The target was a DUF2642 domain-containing protein from Paenibacillus.

Target sequence: MRSFLKPSRMTLMERLALHVKKDIALEAKDFSSEPGVLQKVGLHFIKVEEQYFIPGSLQEIVLLGTPPKHTGSNVVVRSTYRGNITGKILRTGTDFVELLIPTTEEDERDWVLIPYINVISIEKS

Starting nanobody, numbered sequentially along the chain: QLQLVESGGGLVQAGGSMRLSCAASRNIHFYRVGWHRQAPGKQRELVAKIGDEITYYADSVKGRFTISRDNTKNTVYLQMNSLKVEDTAVYYCAANLRSYDEEYWGQGTQVTVSS

Co-folded model of the target and the binder:
């Protein structure tokens, strides 16, 4: 029986490194960024445009661009910051979950990374 | 902050055509962009919306209106053909990055279709 969690040994910083030179948006308490190019992923910081951010202080990171075509199971993620999030799971890394979250337009989706510090539980739905 | 400016509205006879433009102050490519309209005494309604993966049209305009995007000009267009008097409204451009985010709105452009 395969795990619906789609486990990966990848860290959040390693996952972000695969999105370098692409646009992201950042969400934290009382802060939402405009879209900006992920310039560099260091050991502790990411550079977005001309600013530096600490990924562990963010609530979620929105990956901009074309999401992957194939997705995993439908899940419910109970978050610390906005309750239950329903979506399709793409992977669970060592410290983050990657989701495709559908919009009201059915085929439009939000592509996000959520650090585990902001995740209470993940359930197959 | 993303700023949106509509243009292209005005007076047109029924059966005519008109193209609205929504110019964005920043890269519009990553936003879902829609045209809404509000006729006098009515609620604002979504008319058309363009995103990465889909294009939406309200049933009342399907086949007559076409939404399109020019990423090199950071502009979204609404081509309106076979206009009817009931298409008379203020048309607004709106954009959101994420489905649950607050939308950015333009100031609106008046479209008046005379019989």
């Amino acid at each position: 029986m395969r795990s619906f969690l789609k486990p990966s040994r990848m860290t959040l910083m390693e996952r972000l490194a695969l999105h370098v030179k692409k646009d992201i948006a950042l969400e934290a308490k009382d802060f939402s960024s405009e879209p900006g190019v992920l310039q560099k992923v260091g050991l502790h910081f990411i550079k977005v445009e001309e600013q530096y951010f600490i990924p562990g202080s963010l609530q979620e990171i929105v990956l901009l661009g074309t999401p992957p075509k194939h997705t995993g199971s439908n899940v419910v993620v109970r978050s610390t910051y906005r309750g239950n999030i329903t979506g399709k799971i793409l992977r669970t890394g060592t410290d983050f979950v990657e989701l495709l979250i559908p919009t009201t337009e059915e085929d439009e989706r939000d592509w996000v990374l959520i650090p585990y510090i902001n995740v209470i539980s993940i359930e197959k739905s | 902050q993303l700023q949106l400016v509509e243009s292209g509205g005005g007076l047109v006879q029924a059966g005519g055509s008109m193209r609205l433009s929504c110019a964005a102050s920043r890269n519009i490519h990553f936003y879902r962009v829609g045209w809404h309209r509000q006729a006098p005494g009515k609620q604002r309604e979504l008319v058309a919306k363009i995103g990465d993966e889909i294009t939406y049209y309200a049933d009342s305009v399907k086949g007559r209106f076409t939404i399109s995007r020019d990423n090199t000009k950071n502009t979204v267009y609404l081509q309106m053909n076979s206009l009817k008097v009931e298409d008379t409204a203020v048309y607004y451009c709106a954009a959101n990055l994420r489905s649950y985010d607050e939308e950015y709105w333009g100031q609106g452009t008046q479209v008046t279709v005379s019989s």

All structures here were modeled, and every effect on binding is a prediction rather than a measurement.

## Design 1: E102K

The CDR3 substitution E102K ranked worse than the starting sequence. The binder's Glu102 had made no steady contact, and with lysine the nanobody could not be placed reliably on the target. A positive charge might seem suited to this acidic site, and the contacts did not explain the result.

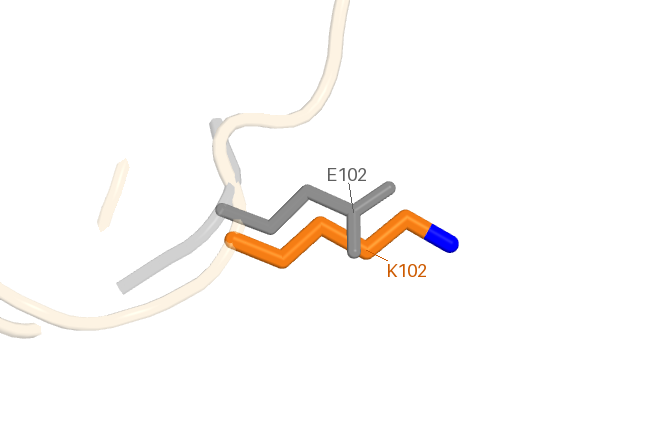
E102K, with the old side chain gray and the new one orange; target residues, blue in close-ups, are too distant to appear here. Each close-up shows one of several predicted models, with close polar atoms joined by dashes; some don't hold up in repeat predictions, and the text doesn't count them.

## Design 2: F30Y, I54S, R98P

Together, F30Y, I54S and R98P underperformed in silico. In the parent sequence, Phe30 of CDR1 lay against the target's Asp23 and Leu64, Ile54 of CDR2 against its Asp107 and Glu108, and Arg98 of CDR3 formed a salt bridge with its Glu27. No dependable binding mode emerged. Proline may have constrained CDR3, but its effect was not isolated.

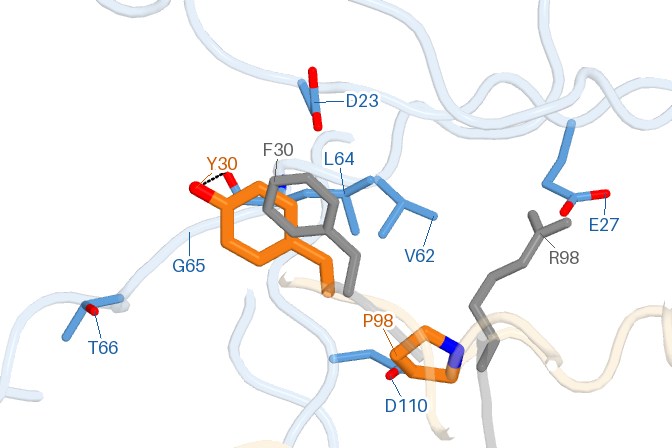
F30Y and R98P, with target Asp23, Glu27, Val62, Leu64 and Asp110.

## Design 3: E53G, I54S, Y100L

The predicted effect of E53G, I54S and Y100L was negative. The binder's Glu53 had paired with target Arg109, while its Tyr100, in CDR3, had hydrogen-bonded to target Glu60 and leaned on Arg82. Glycine and leucine lack those polar groups, which may be why the complex became uncertain.

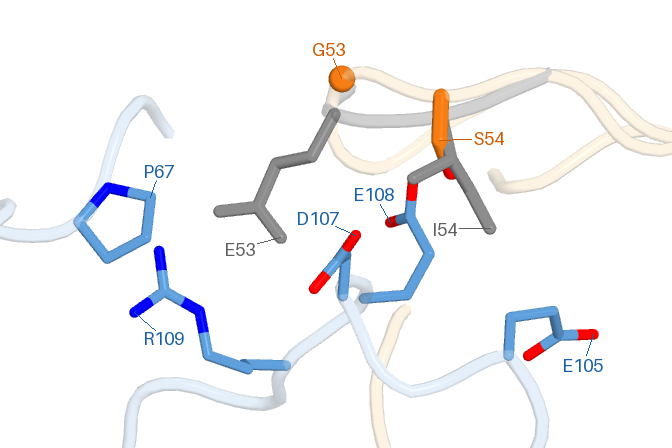
E53G and I54S overlaid on the parent's pose, near target Asp107, Glu108 and Arg109.

## Design 4: Y31T, R98G, Y104W

Combining Y31T, R98G and Y104W was predicted to be damaging. Tyr31 in CDR1 had hydrogen-bonded to target Glu34 and rested on the adjacent Pro35, whereas Tyr104 in CDR3 only grazed Glu34. Threonine may have been too short to reach this target loop, though the variant's placement was too doubtful to tell.

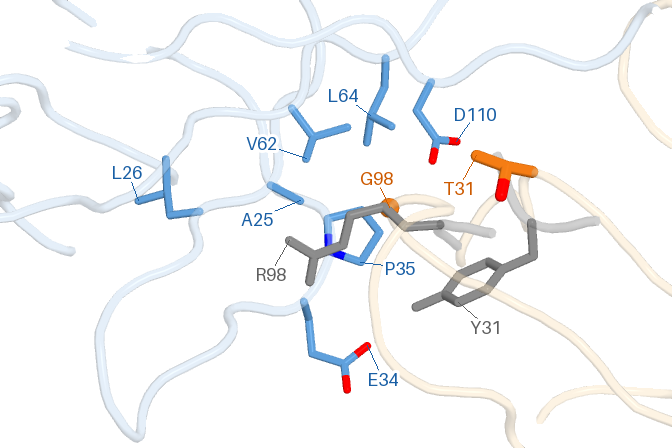
R98G and Y31T superimposed on the parent's pose, with target Glu34, Pro35, Val62 and Asp110.

## Design 5: F30Y, I54S, R98S

A design carrying F30Y, I54S and R98S was inferior by the score. Besides forming its salt bridge, the binder's Arg98 had lain against target Val62 and Asp110, both in strands. Serine offers neither that charge nor that reach, but without a trustworthy pose no single substitution could be blamed.

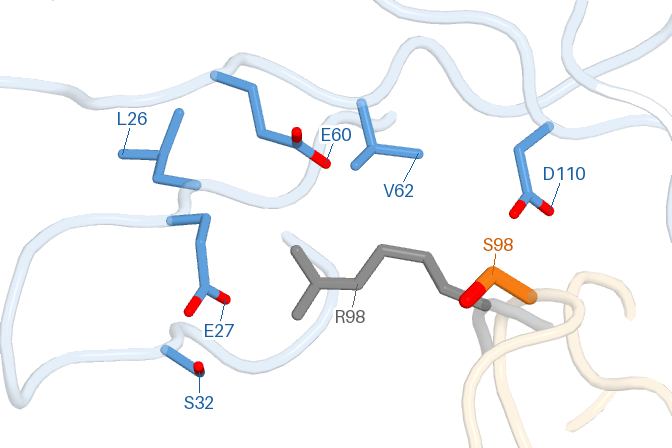
R98S laid onto the parent's pose, beside target Glu27, Val62 and Asp110.

## Design 6: I54S, R98W, Y100L

With I54S, R98W and Y100L, the nanobody ranked worse than the parent sequence. The two CDR3 substitutions put hydrophobic side chains where polar groups had engaged target Glu27 and Glu60. That may have suited the carboxylates poorly, although the new contacts could not be established.

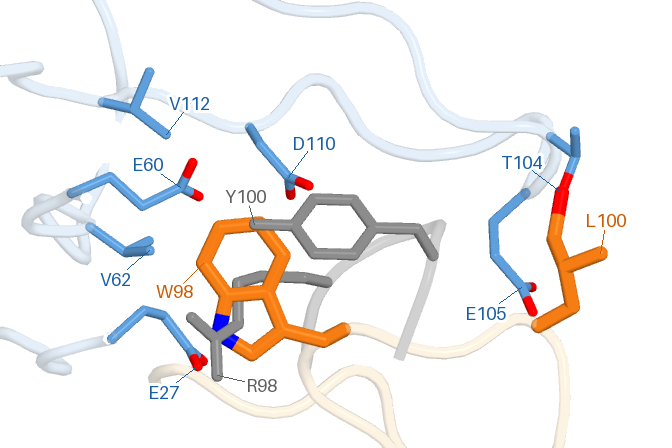
R98W and Y100L among target Glu27, Glu60, Val62 and Asp110.

## Design 7: D101S

On its own, D101S underperformed in silico. Asp101 in CDR3 had sat near target Glu27, so a neutral serine might have been expected to ease repulsion. The variant instead had no well-defined position on the target, for reasons the contacts did not reveal.

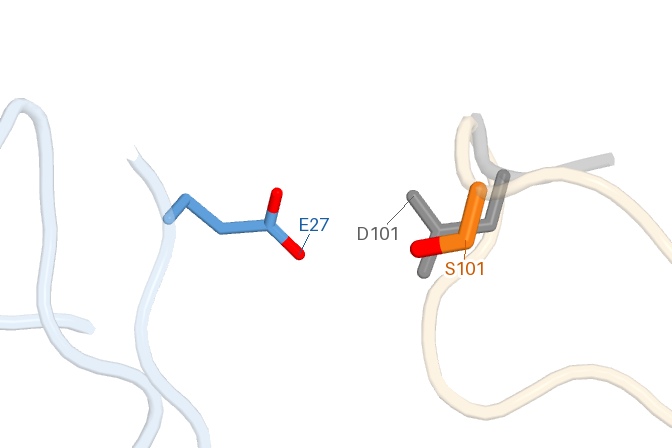
D101S beside target Glu27.

## Design 8: D52Q, R98A, Y100L

The set D52Q, R98A and Y100L had a negative predicted effect. Asp52 in CDR2 had bonded to target Glu108 through its backbone, as glutamine also could. The other two substitutions removed the binder's side-chain partners for target Glu27 and Glu60, a possible reason why no convincing complex was found.

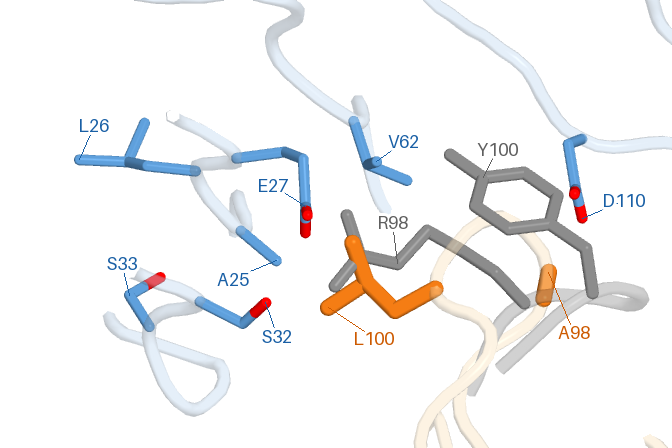
R98A and Y100L, with target Glu27, Ser32, Val62 and Asp110.

## Design 9: E53G, I54S, R98W

E53G, I54S and R98W together ranked worse. They trimmed two CDR2 side chains facing the target's Asp107 to Arg109 stretch and placed a bulky ring in CDR3. Giving up the salt bridges to target Arg109 and Glu27 may have contributed, but the binding geometry was unresolved.

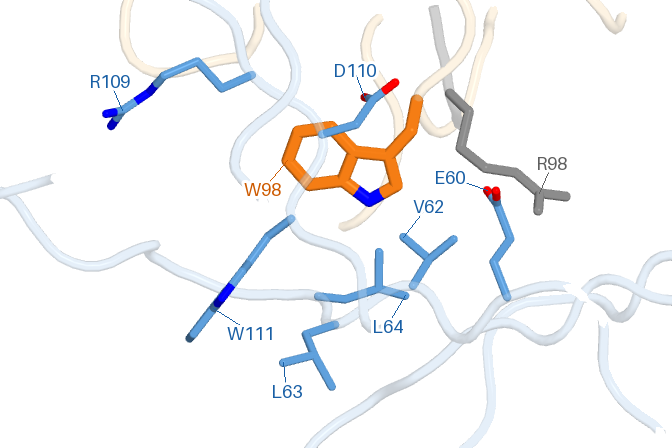
R98W overlaid on the parent's pose, near target Glu60, Val62, Leu64 and Asp110.

## Design 10: S99Y

The single substitution S99Y was predicted to be damaging. Ser99 in CDR3 had touched target Thr103 and hydrogen-bonded to Asp110 through both backbone and side chain. Tyrosine gave no reliable pose, plausibly because its ring was too large for this close arrangement and held the hydroxyl too far out.

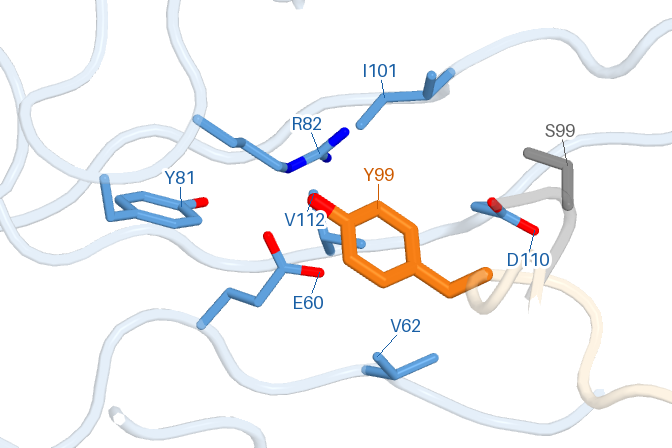
S99Y superimposed on the parent's pose, with target Glu60, Tyr81, Arg82 and Asp110.

## Design 11: F30Y, I54S, R98G

F30Y and I54S, this time with R98G, were inferior by the score. Glycine left no side chain to meet target Glu27, Val62 or Asp110, and may have loosened CDR3. The complex was too uncertain to separate the three effects, and the starting nanobody remained the parent sequence.

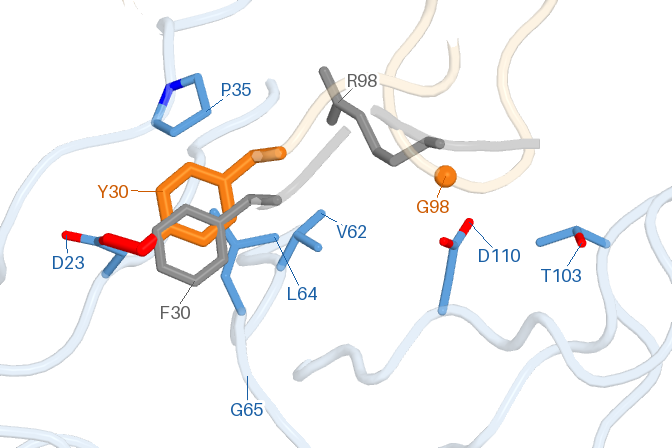
F30Y and R98G, with target Asp23, Pro35, Val62, Leu64 and Asp110.

## Design 12: D52Q

Taken alone, D52Q ranked far better and became the parent sequence. The binder's Gln52 made the same backbone hydrogen bond to target Glu108 as aspartate had, so the direct contacts did not explain the large gain. One inference is that removing a negative charge reduced repulsion from the target's acidic loop, Glu105 to Glu108.

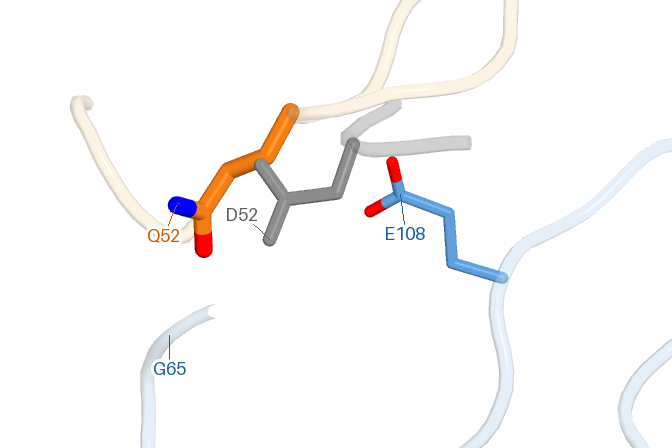
D52Q, with target Gly65 and Glu108.

## Design 13: F30Y

Added to the new parent sequence, F30Y underperformed in silico. The binder's Tyr30 kept phenylalanine's packing against target Asp23 and Leu64 and added a hydrogen bond to Asp23. Elsewhere in CDR1, Arg32 stopped resting against target Glu108. An extra hydrogen bond was therefore not enough to improve the design.

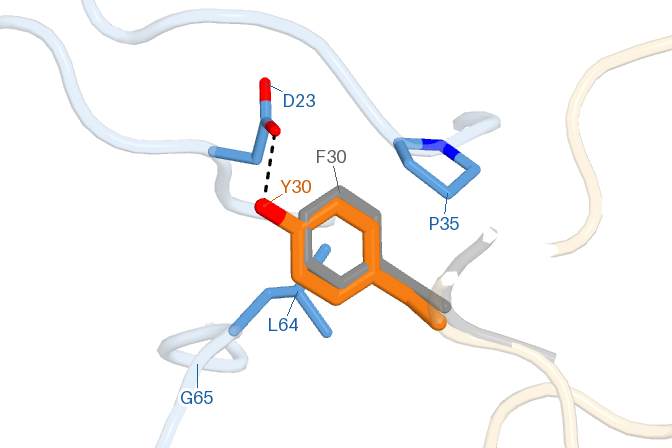
F30Y beside target Asp23, Pro35, Leu64 and Gly65.

## Design 14: E53D, R98S, Y100T

The combination of E53D, R98S and Y100T ranked far worse. In this parent sequence, Glu53 made only a backbone bond to target Glu108, while Arg98 engaged target Glu27 and Val62, and Tyr100 met target Glu60 and Arg82. Shortening both CDR3 side chains may have removed too much support, as no credible pose remained.

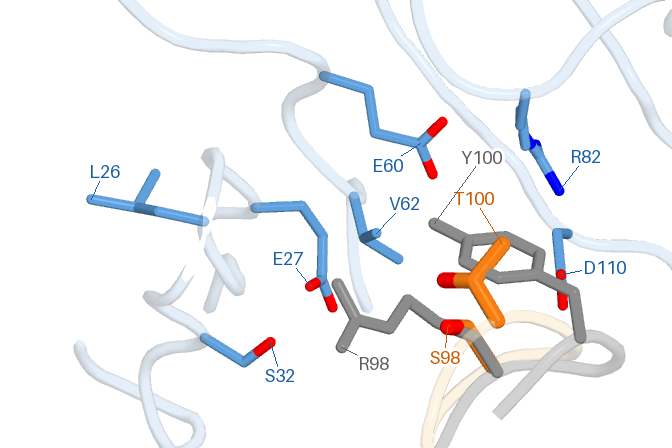
R98S and Y100T among target Glu27, Glu60, Val62 and Arg82.

## Design 15: Y100L

For Y100L alone, the predicted effect was negative. The binder's Leu100 still touched target Arg82 but lost tyrosine's hydrogen bond and packing with Glu60. This suggested that the charged patch preferred a long aromatic side chain with a polar tip to a shorter aliphatic one.

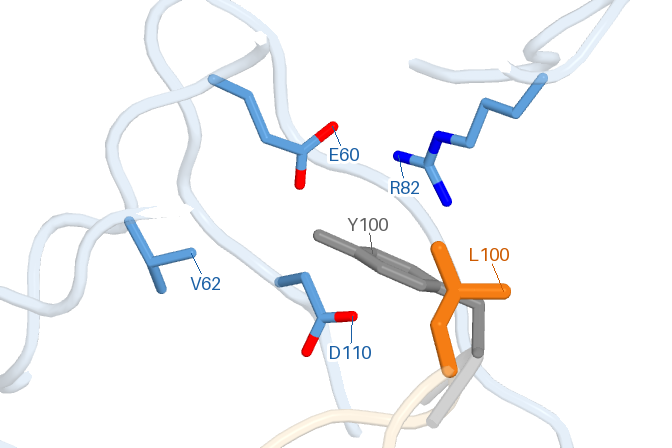
Y100L, with target Glu60, Val62, Arg82 and Asp110.

## Design 16: I54S, R98A, D101S

Jointly, I54S, R98A and D101S outperformed the parent sequence in silico and were carried forward. The binder's Ser54 kept isoleucine's contacts with target Asp107 and Glu108 and added a hydrogen bond to Glu108. In CDR3, Ala98 gave up the salt bridge to target Glu27 and sat against Val62 and Asp110. The binder's Ser101 now hydrogen-bonded to Glu27, where aspartate had made no lasting contact.

Elsewhere, binder Tyr56 reached target Glu105, and binder Tyr100 traded its hydrogen bond with target Glu60 for one to the backbone of Tyr81, against which it also packed. Packing was lost between binder Arg32 and target Glu108, and between binder Ser99 and target Thr103. Serine may have compensated for arginine as the partner of Glu27, but the gain belonged to all three substitutions together.

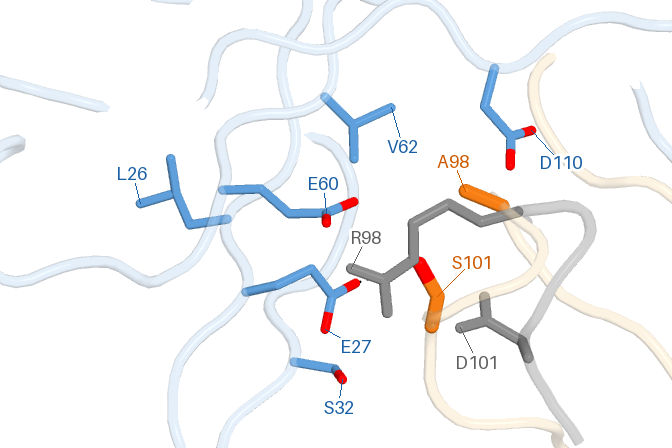
R98A and D101S, with target Glu27, Glu60, Val62 and Asp110.

## Design 17: F30Y, L97V, E102K

Adding F30Y, L97V and E102K was predicted to be advantageous, and all three entered the parent sequence. The binder's Tyr30 retained packing with target Asp23, Pro35 and Leu64 and hydrogen-bonded to Asp23. In CDR3, Val97 touched both Pro35 and Leu64, where leucine had reached only Pro35. The binder's Lys102 made a backbone hydrogen bond to target Ser32, which glutamate had merely brushed.

F30Y and E102K had each ranked worse alone in earlier backgrounds. Their effects may have depended on the surrounding substitutions, or L97V may have outweighed them.

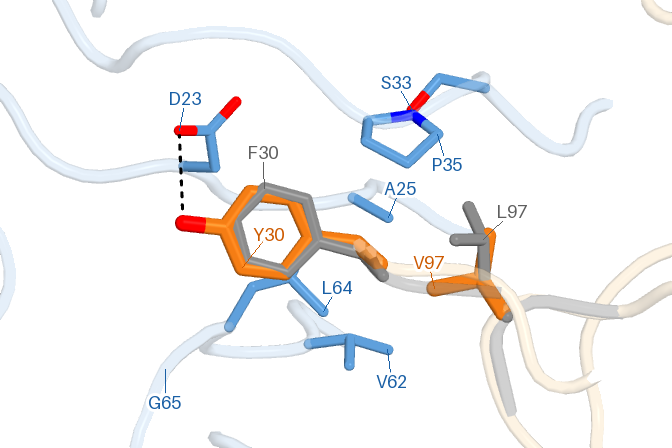
F30Y and L97V near target Asp23, Pro35, Val62 and Leu64.

## Design 18: Q52R, A98W, Y100L

The design with Q52R, A98W and Y100L was far inferior by the score. The binder's Arg52 added a salt bridge to target Glu108, and its Trp98 added packing against target Glu27. However, Leu100 kept only target Arg82, losing tyrosine's contacts with Glu27, Glu60 and Tyr81. Hydrogen bonds from binder Leu2, Ser101 and Lys102 to target Glu34, Glu27 and Ser32, respectively, also disappeared. Tryptophan's bulk and the missing tyrosine may together have displaced CDR3.

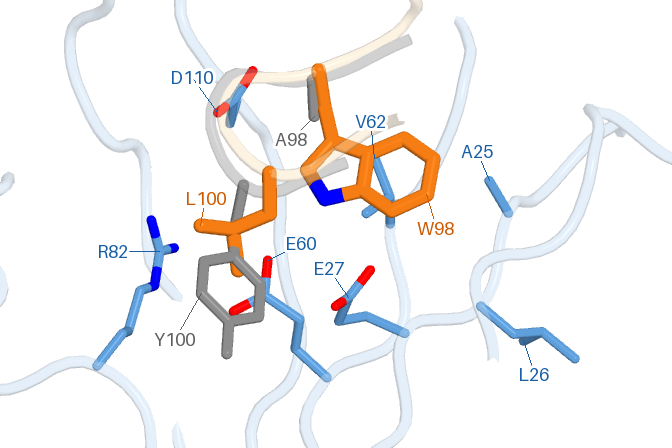
A98W and Y100L among target Glu27, Glu60, Val62, Arg82 and Asp110.

## Design 19: Y100V, S101H, Y104R

Y100V, S101H and Y104R ranked worse as a group and were not kept. The binder's His101 preserved the bond to target Glu27, added one to the Leu26 backbone and packed against Glu27 and Ser32. Its Arg104, replacing a tyrosine that had hardly engaged, formed a salt bridge with target Glu34 and bonded to the Ser32 backbone. Binder Tyr31 also gained a bond to Glu34.

Against this, binder Val100 no longer reached target Tyr81, Ala98 lost target Asp110, and Lys102 lost its bond to target Ser32. These losses apparently outweighed the new polar contacts.

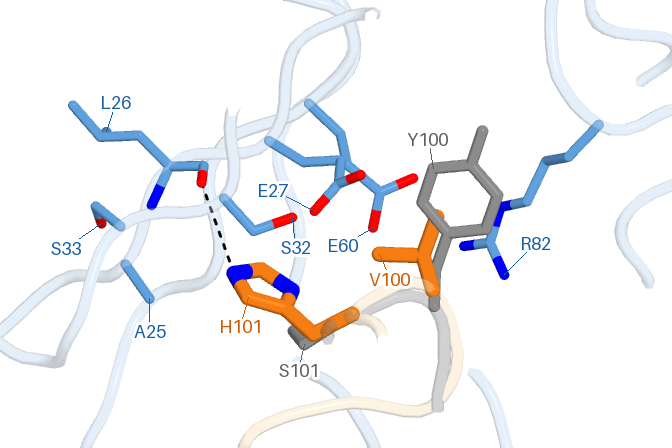
Y100V and S101H, with target Leu26, Glu27, Ser32, Glu60 and Arg82.

## The resulting nanobody

Design 17 was the best overall. It carried F30Y, D52Q, I54S, L97V, R98A, D101S and E102K, ranked far better than the start, and had a confidently predicted interface.

Final sequence: QLQLVESGGGLVQAGGSMRLSCAASRNIHYYRVGWHRQAPGKQRELVAKIGQESTYYADSVKGRFTISRDNTKNTVYLQMNSLKVEDTAVYYCAANVASYSKEYWGQGTQVTVSS

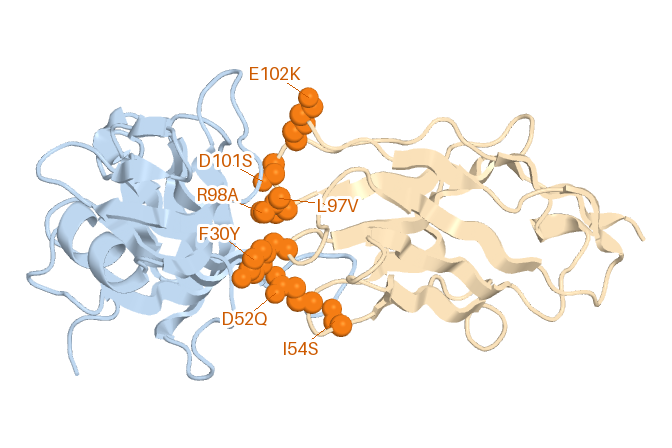
The whole final complex, with the target pale blue, the binder pale orange and side chains that differ from the start as orange spheres.

The predictions favored meeting the target's acidic Glu105 to Glu108 loop with neutral polar side chains at binder positions 52 and 54, supported by CDR2 backbone hydrogen bonds and packing from Leu46 and Tyr56. D52Q was the only substitution shown to help by itself. Salt bridges came from binder Arg32 to target Glu106 and Asp110, and from binder Arg26 to target Glu34. The target's hydrophobic Pro35 and Leu64 patch was covered by the binder's aromatic Tyr30 and Tyr31 and aliphatic Val97.

In CDR3, the predictions favored small residues around one large aromatic: Ala98 against target Val62, Ser99 bonded to target Asp110, Ser101 bonded to target Glu27, and Tyr100 spanning target Glu27, Glu60, Tyr81 and Arg82. Ala98 and Ser101 were favored only as a set with Ser54, and Tyr30 and Lys102 only alongside Val97.

The predictions argued against shortening the binder's Tyr100, since every design that did so ranked worse, and against bulky rings at positions 98 and 99. They also disfavored designs that gained a salt bridge while giving up established CDR3 contacts, even on so acidic a surface.